# Minibinder swaps against a Streptococcus uberis GNAT acetyltransferase

Target, a GNAT-family acetyltransferase from Streptococcus uberis: MDIQRIREEDNADISVIIKASLEAVGLNIPGTAYTDPQLNDLFHYYQNQDRAAYFIALDNDKVIGGVGFGPVTDSICELQKCYVKASERNQGVGQELLKHVINEAKRNGFKYMYLESSHLLQEAIPFYEKNGFRSLNKPLPNQQNHHAMDIWMLKEISKSC

Starting binder, 81 residues: NNSSSSSLSEEEKIKLMREILKELRELKEQGKEEEAKEAFKKFSAETGGLSMKEVLKLLDKVKDDPNLDSAFELFIHLYQQ

A model of the two together, with the target as the first chain:
């Protein structure tokens, strides 16, 4: 399994994985990533942003998952669109993607990583808690407008050497 | 004059933010949870009640503060209560 920056040829495959993941739990609704206009072209969306990137996990040249990050403030980033193809789950792909994106966010000078998720993504809280994220009672202000998400978490990444 | 509003400058708010981060770090190290709550109440009163956007902006302005990494989680926890 290889992790690399998204390529333009990866756009369609990662979009399908993200949409299928949200559909499987009933989050194919407004106020989630499902209706984000950038889903049509994540490659150019991330290419055109400072201090942001999206990474693809490949298995035998096939896209099996992805994760990105982007700025919330100068010191806080947001983990974005972290999804693994359903057939590839529970094989450590999500853990390797998270490790990679945290390291890349640290290289970009971020000290904290914020995320939004849903109780309908049943393994999200335990997965992120195991990785040092803690729940927040309220969302941080950001530009995503994902108002249907109901889980907010924060990690101090400057200490995870 | 609005008695419910803070008239503090950004510089004064930055100074207060550095002071509360230091105090929360020290109280956390001593296990003094109730004193940390009281220190935070004093900070909230002195600043006039900061919005989350103002809090995040101030935390960016003090991102070099040596107390920030150890006090950050406690500060956010107390703010969100």
């Amino acid at each position: 399994m290889d992790i690399q920056r998204i390529r333009e040829e990866d756009n369609a495959d990662i979009s399908v994985i993200i949409k299928a993941s949200l559909e499987a739990v009933g989050l194919n609704i407004p106020g989630t990533a499902y209706t984000d206009p950038q889903l049509n072209d994540l490659f150019h969306y991330y290419q055109n942003q400072d201090r942001a990137a999206y990474f693809i996990a490949l298995d035998n040249d096939k896209v099996i998952g992805g994760v990105g990050f982007g700025p919330v403030t100068d010191s806080i980033c947001e983990l974005q669109k972290c999804y693994v193809k359903a057939s590839e789950r529970n094989q450590g792909v999500g853990q390797e993607l998270l490790k990679h994106v945290i390291n890349e966010a640290k290289r970009n000078g971020f000290k904290y990583m914020y995320l939004e998720s849903s109780h309908l993504l049943q393994e999200a809280i335990p997965f992120y808690e195991k990785n040092g994220f803690r729940s927040l009672n309220k969302p941080l202000p950001n530009q995503q407008n994902h108002h249907a998400m109901d889980i907010w978490m924060l990690k101090e990444i400057s200490k995870s050497c | 004059n609005n008695s419910s509003s803070s008239s503090l400058s950004e510089e004064e708010k930055i100074k207060l933010m550095r002071e509360i981060l230091k105090e929360l770090r020290e109280l956390k190290e001593q296990g003094k949870e109730e004193e940390a709550k009281e220190a935070f109440k004093k900070f909230s009163a002195e600043t006039g009640g900061l919005s989350m956007k103002e809090v995040l902006k101030l935390l960016d302005k003090v991102k070099d503060d040596p107390n920030l990494d150890s006090a950050f989680e406690l500060f956010i926890h107390l703010y969100q209560q």

The target site combines strand residues I76, Y112 and L154 to E156 with loop residues T73 to S75, K111, R134 to P141 and K159. The binder meets it with helix 3, helix 4 and the loop between them.

All structures and outcomes here are computed, and none is an experimental measurement. Each step applies one or more swaps to the binder and compares the result with the running best, initially the starting design.

## Step 1: K53M, L56A, L68W, F72L

Binder K53 and L56 both rest against target P141, and L56 also reaches T73. Binder L68 grazes target Y112, while F72 packs against Y112 and L154. The set is predicted to be damaging and is dropped. The variant has no reliable placement on the target. Shrinking two hydrophobic side chains may remove needed packing, but no single swap can be blamed.

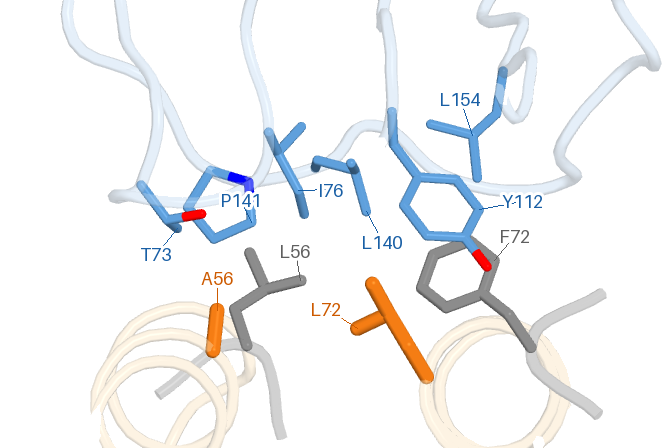
Binder F72L and L56A near target T73, Y112, P141 and L154, with old side chains gray, new ones orange and target residues blue. Only one of the repeated predictions is pictured each time, with dashes for its possible hydrogen bonds; the text counts only contacts that most of the models share.

## Step 2: D60N, L68I, D69T

Binder D60, on helix 3, hydrogen bonds to target T73 and S75 and to the backbone of D74 and S75. Binder L68 skims target Y112, and D69 hydrogen bonds to it while lying near the like-charged E156. The result is a predicted loss, with no dependable binding mode. Asparagine trades one of aspartate's acceptor oxygens for a donor group, which may disturb the D60 network, though the loop swaps could also contribute.

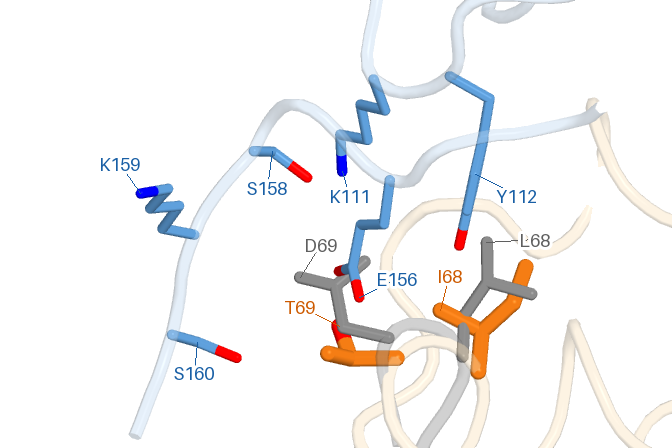
Binder D69T and L68I beside target K111, Y112, E156 and K159.

## Step 3: D60L, F72Y

Binder D60 bonds to the target's T73 to S75 loop, and F72 lies against target Y112 and L154. This pair is predicted to be severely damaging, and the complex becomes uncertain. Leucine's side chain cannot hydrogen bond, and tyrosine brings a hydroxyl to a hydrophobic contact, so either could be responsible.

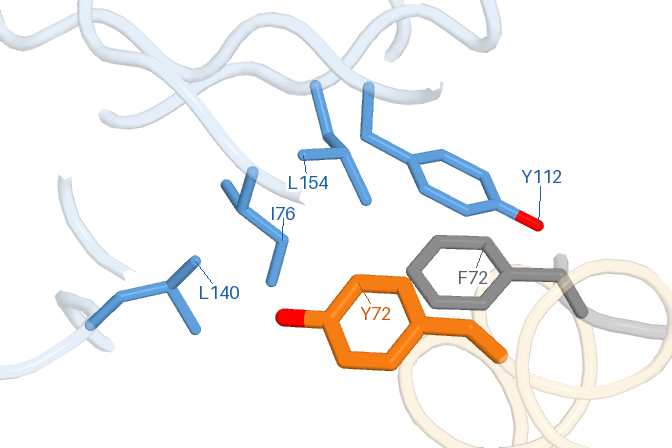
Binder F72Y among target I76, Y112, L140 and L154.

## Step 4: S9T

Binder S9, in a loop near the N-terminus, makes no lasting contact with the target. The swap is predicted to be tolerated, with essentially no change, and is not kept. Threonine makes no lasting contact either, which probably explains the indifference.

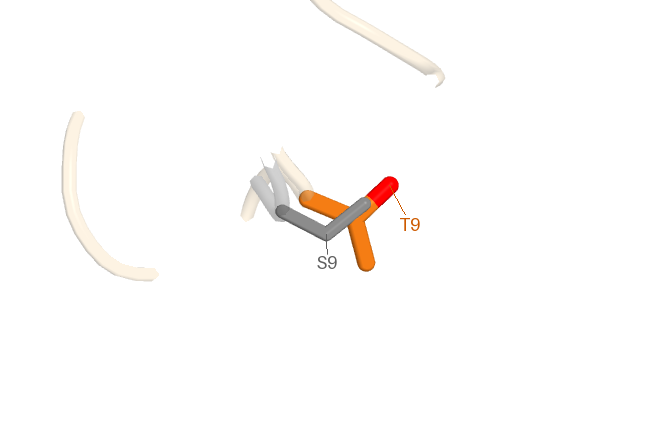
Binder S9T, with no target residue near enough to be drawn.

## Step 5: F72I

The ring of binder F72, on helix 4, covers target Y112 and L154. Isoleucine brings a predicted loss, and the starting design remains the running best. No trustworthy pose emerges. With its present neighbors, the binder may depend on the ring's reach to cover this patch.

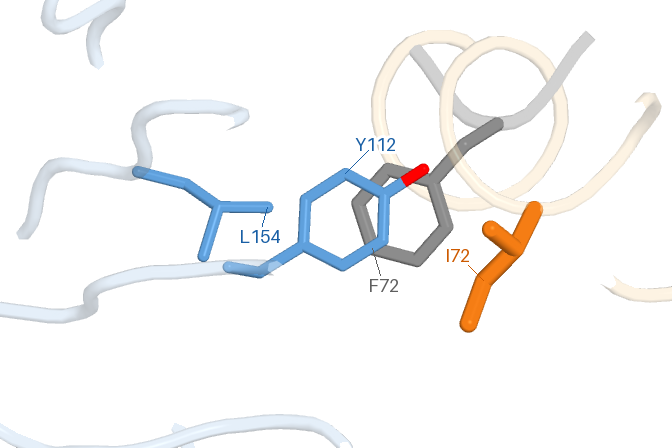
Binder F72I next to target Y112 and L154.

## Step 6: R18K, I76L, Q80L

Binder R18 has no persistent target contact, and binder I76 only brushes target L136. Binder Q80 packs against L136 and hydrogen bonds to the backbone of target N137 and K138. Together the swaps are predicted to be damaging, leaving the binding mode unresolved. Losing the glutamine amide is a plausible cause, although this step does not isolate it.

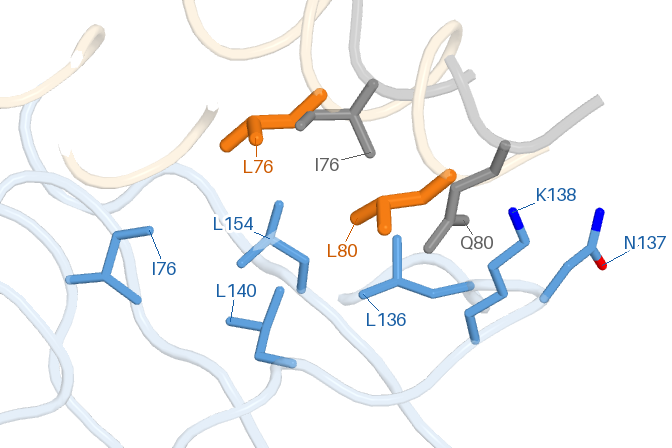
Binder Q80L and I76L near target L136, N137, K138 and L140.

## Step 7: S70G, E73I, Y79A

Binder S70 lightly touches target K159, and Y79 has no stable contact. Binder E73 forms a salt bridge with target R134 but also sits near the negative E156. A large predicted gain makes this the running best, and all three swaps carry forward.

Binder G70 now makes a backbone hydrogen bond to target E156, and I73 packs against R134, L154 and K155. Binder A79 makes no steady contact, and Q80 loses its packing on target L136. Hydrophobic packing and relief of charge repulsion may outweigh the lost salt bridge, while glycine may let the loop approach the strand. The credit belongs to the set.

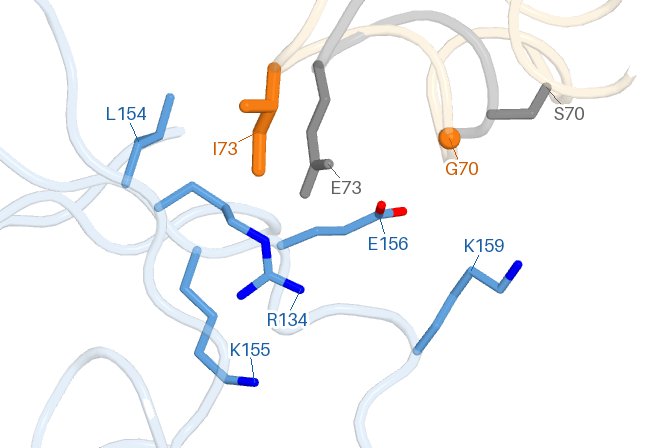
Binder E73I and S70G with target R134, L154, K155, E156 and K159.

## Step 8: K63A, F72V

Binder K63 makes a salt bridge with target D74 and a backbone hydrogen bond to K111. Binder F72 now packs against target I76, Y112 and L154. The pair is predicted to be advantageous and joins the running best.

Binder A63 just grazes target S75 and K111, and V72 packs only against Y112, so the contacts do not explain the gain. Unlike in step 5, binder I73 now covers target L154, which may make a large residue at 72 dispensable.

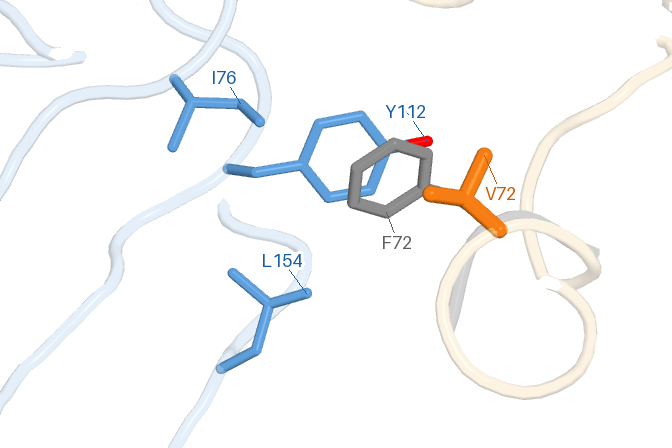
Binder F72V facing target I76, Y112 and L154.

## Step 9: K53F, D60L

Binder K53 lies against target P141, and D60 holds its hydrogen bonds to the T73 to S75 loop, despite the nearby negative charge of D74. The predicted loss is large, and no convincing pose remains. D60L is shared with step 3, which casts suspicion on it, though it has a companion both times.

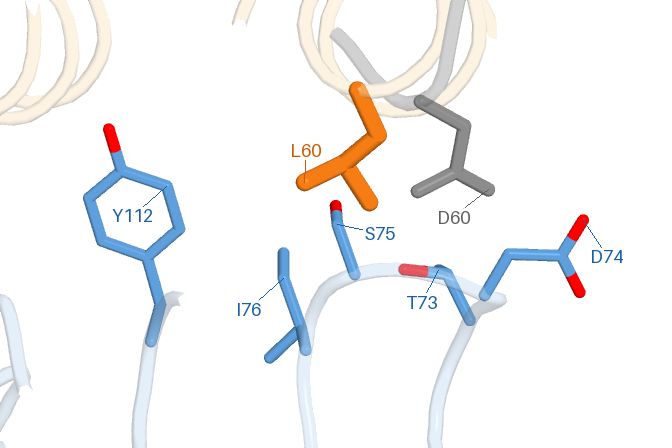
Binder D60L, laid onto the earlier design's pose, by target T73, D74 and S75.

## Step 10: L56V, A63I, Q80H

Binder L56 packs against target T73 and P141, and A63 skims S75 and K111. Binder Q80 hydrogen bonds to the backbone of target N137 and K138. These swaps are predicted to be strongly damaging and are discarded.

Binder V56 keeps both partners, I63 reaches target Y112, and H80 bonds to the backbone of K138 and P139. Elsewhere, binder D69 gains a salt bridge with target K159 and binder I76 meets L140, but G70 loses its bond to E156 and I73 leaves L154. The binder may have shifted at the expense of the contacts gained in step 7.

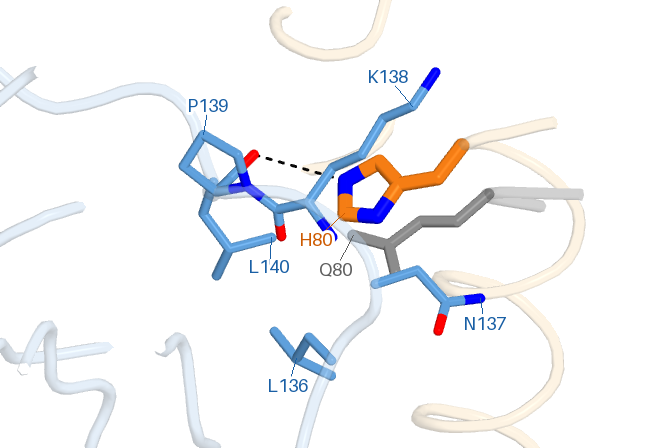
Binder Q80H along target L136, N137, K138, P139 and L140.

## Step 11: G70R

The backbone of binder G70 hydrogen bonds to target E156. Arginine gives a predicted loss and is not kept. Despite their opposite charges, R70 hardly touches E156, and the backbone bond is gone. New hydrogen bonds from binder D69 to target Y112 and S158 apparently do not compensate. Since serine also lacked the backbone bond, it may require glycine's small size or flexibility.

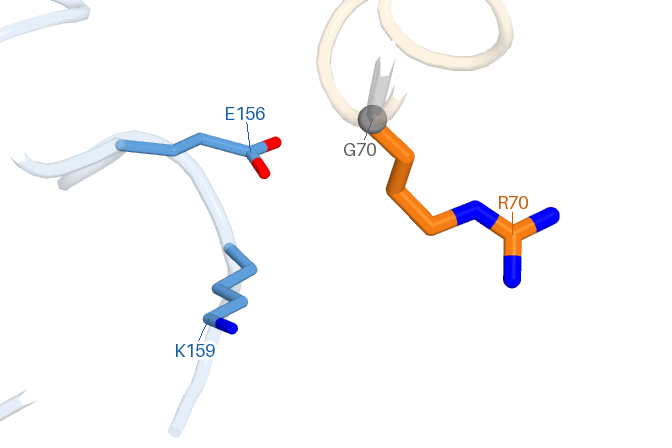
Binder G70R near target E156 and K159.

## Step 12: D60V

Binder D60 bonds to side chains and backbone in the target's T73 to S75 loop. Valine alone is predicted to be severely damaging, and the binder can no longer be placed with confidence. A nonpolar side chain cannot satisfy these polar groups, which suggests that the aspartate anchors helix 3.

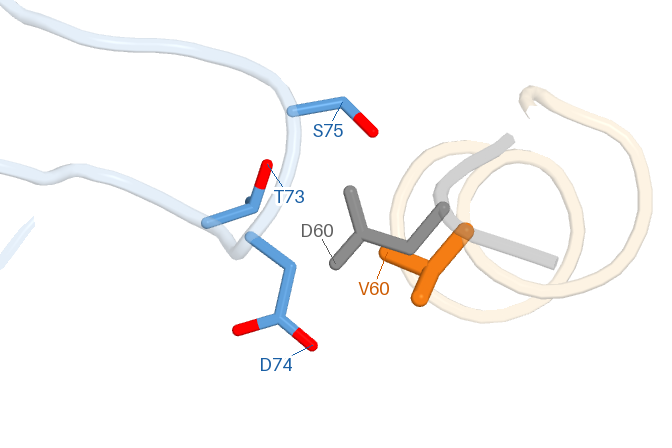
Binder D60V against target T73, D74 and S75.

## Step 13: Q80F

Binder Q80 packs against target K138, and its amide bonds to the backbone of N137 and K138. The outcome is a large predicted loss. Binder F80 packs against target K138, L140 and P141 and makes a backbone-to-backbone bond with N137. Binder I76 gains target L154, but M52 loses L140 and I73 loses R134. The ring seems to displace other packing while giving up the amide's hydrogen bonds.

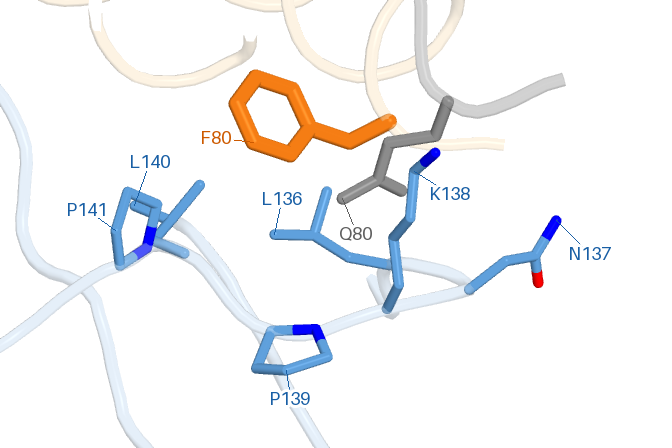
Binder Q80F beside target N137, K138, L140 and P141.

## Step 14: L59I

Binder L59, on helix 3, makes only glancing contact with target S75. Isoleucine is predicted to be advantageous and enters the running best. It lightly touches target Y112 as well as S75, while binder L56 loses its packing on P141. These small changes offer no clear explanation.

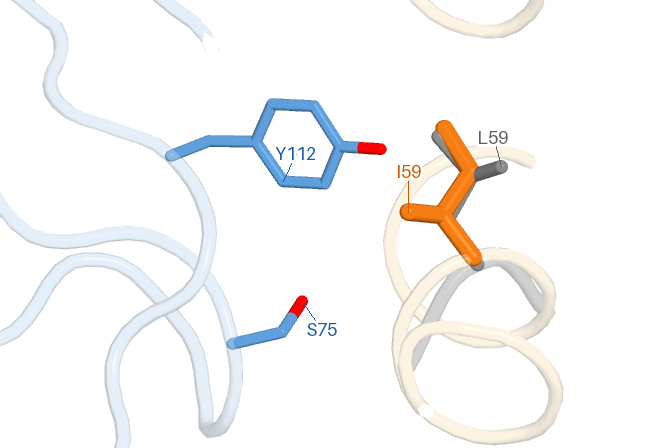
Binder L59I near target S75 and Y112.

## Step 15: H77V

Binder H77, on helix 4, hydrogen bonds to the backbone of target S135 and packs against L136. Valine is predicted to be tolerated, with no clear difference, so histidine stays. Binder V77 merely brushes target R134 to N137, suggesting that the histidine's contacts contribute little overall.

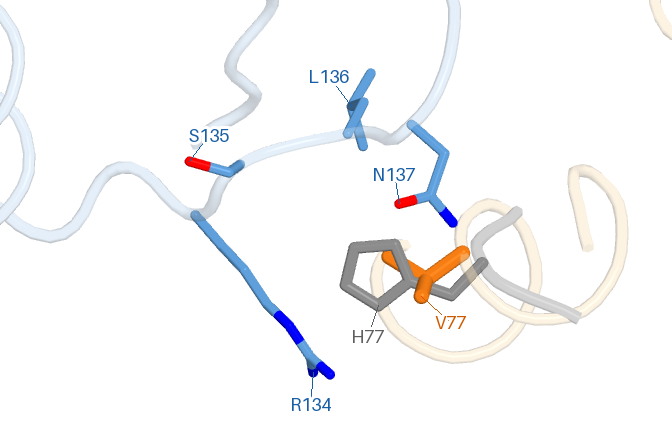
Binder H77V alongside target R134, S135, L136 and N137.

## Step 16: S7G, F40V, E46K, H77Q

Binder S7, near the N-terminus, and F40 and E46, on helix 2, have no lasting target contacts. Binder H77 engages target S135 and L136. A predicted gain carries all four swaps into the running best.

Binder Q77 keeps the bond to target S135 and adds one from its own backbone to N137. Binder L56 regains target P141, and binder I76 packs against L136. Only Q77 among the four contacts the target, but the other swaps could act through the fold or overall charge.

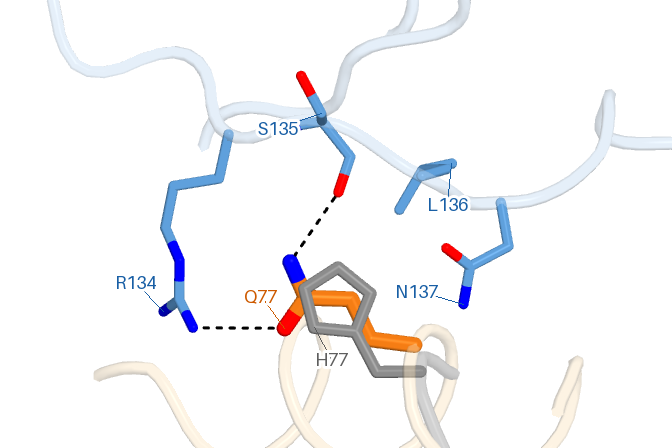
Binder H77Q with target R134, S135, L136 and N137.

## Step 17: D60I

Binder D60 still hydrogen bonds across target T73 to S75 and packs against D74. Isoleucine produces a large predicted loss. A pose survives, but I60 only packs against target T73, and binder Q80 loses its packing on N137. As with valine, the missing hydrogen bonds are the likely cause.

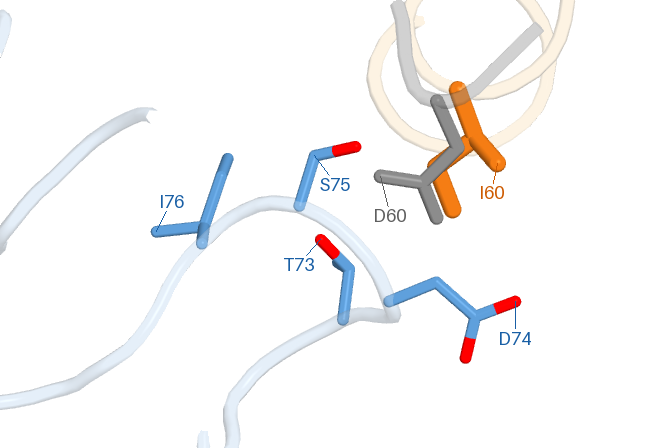
Binder D60I by target T73, D74, S75 and I76.

## Step 18: A63K, P66E, Q77Y

Binder A63 packs against target K111, the backbone of P66 bonds to target K159, and Q77 bonds to target S135 and N137. The combination is predicted to be damaging and is dropped.

Binder K63 restores the salt bridge with target D74, and D64 gains one with K111. However, binder E66 has no steady contact, Y77 only packs against target N137, and L56 and Q80 lose packing on P141 and N137 respectively. The salt bridges seem not to repay these losses, though the swaps cannot be judged separately.

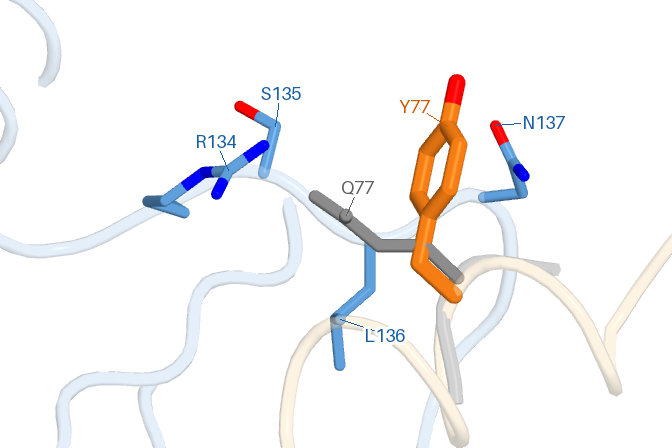
Binder Q77Y near target R134, S135, L136 and N137.

## The final design

The overall best is the design from step 16, a large predicted gain over the start with a confidently modelled interface. It carries S7G, F40V, E46K, L59I, K63A, S70G, F72V, E73I, H77Q and Y79A.

Final binder: NNSSSSGLSEEEKIKLMREILKELRELKEQGKEEEAKEAVKKFSAKTGGLSMKEVLKLIDKVADDPNLDGAVILFIQLAQQ

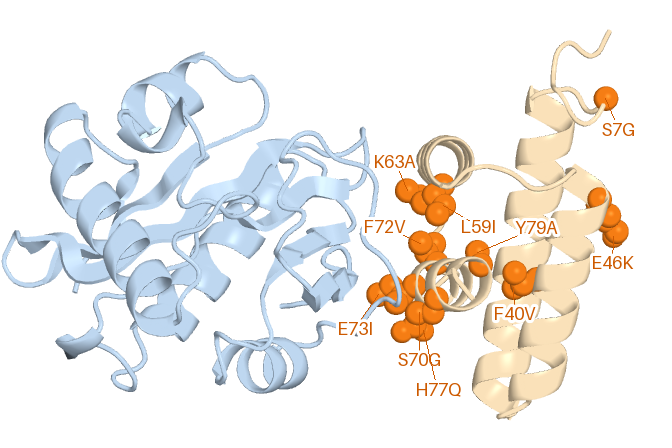
The whole final complex, with the target pale blue, the binder pale orange and side chains that differ from the start as orange spheres.

## What the predictions favor for this target

The predictions favor polar side chains against the target's exposed loop backbone. Aspartate at binder 60 bonds to target T73 to S75, and glutamine at binder 80 bonds to N137 and K138. Every variant replacing either is a predicted loss, with D60V, D60I and Q80F showing this on their own. Glutamine at binder 77 also suits target S135 and N137, though this position appears more forgiving.

Between these anchors, the favored design uses aliphatic packing: binder M52 and L56 on target L140 and P141, V72 on Y112, I73 on L154 and its neighbors, and binder I76 on L136. Isoleucine is preferred to leucine at binder 59. A smaller residue at 72 is favored only alongside I73 and the other accompanying swaps. In the binder's loop, glycine at 70 allows a backbone bond to target E156, and P66 makes one to K159.

The predictions argue against hydrophobic residues at binder 60 and 80, a bulky residue at 70, and giving up backbone hydrogen bonds to gain salt bridges.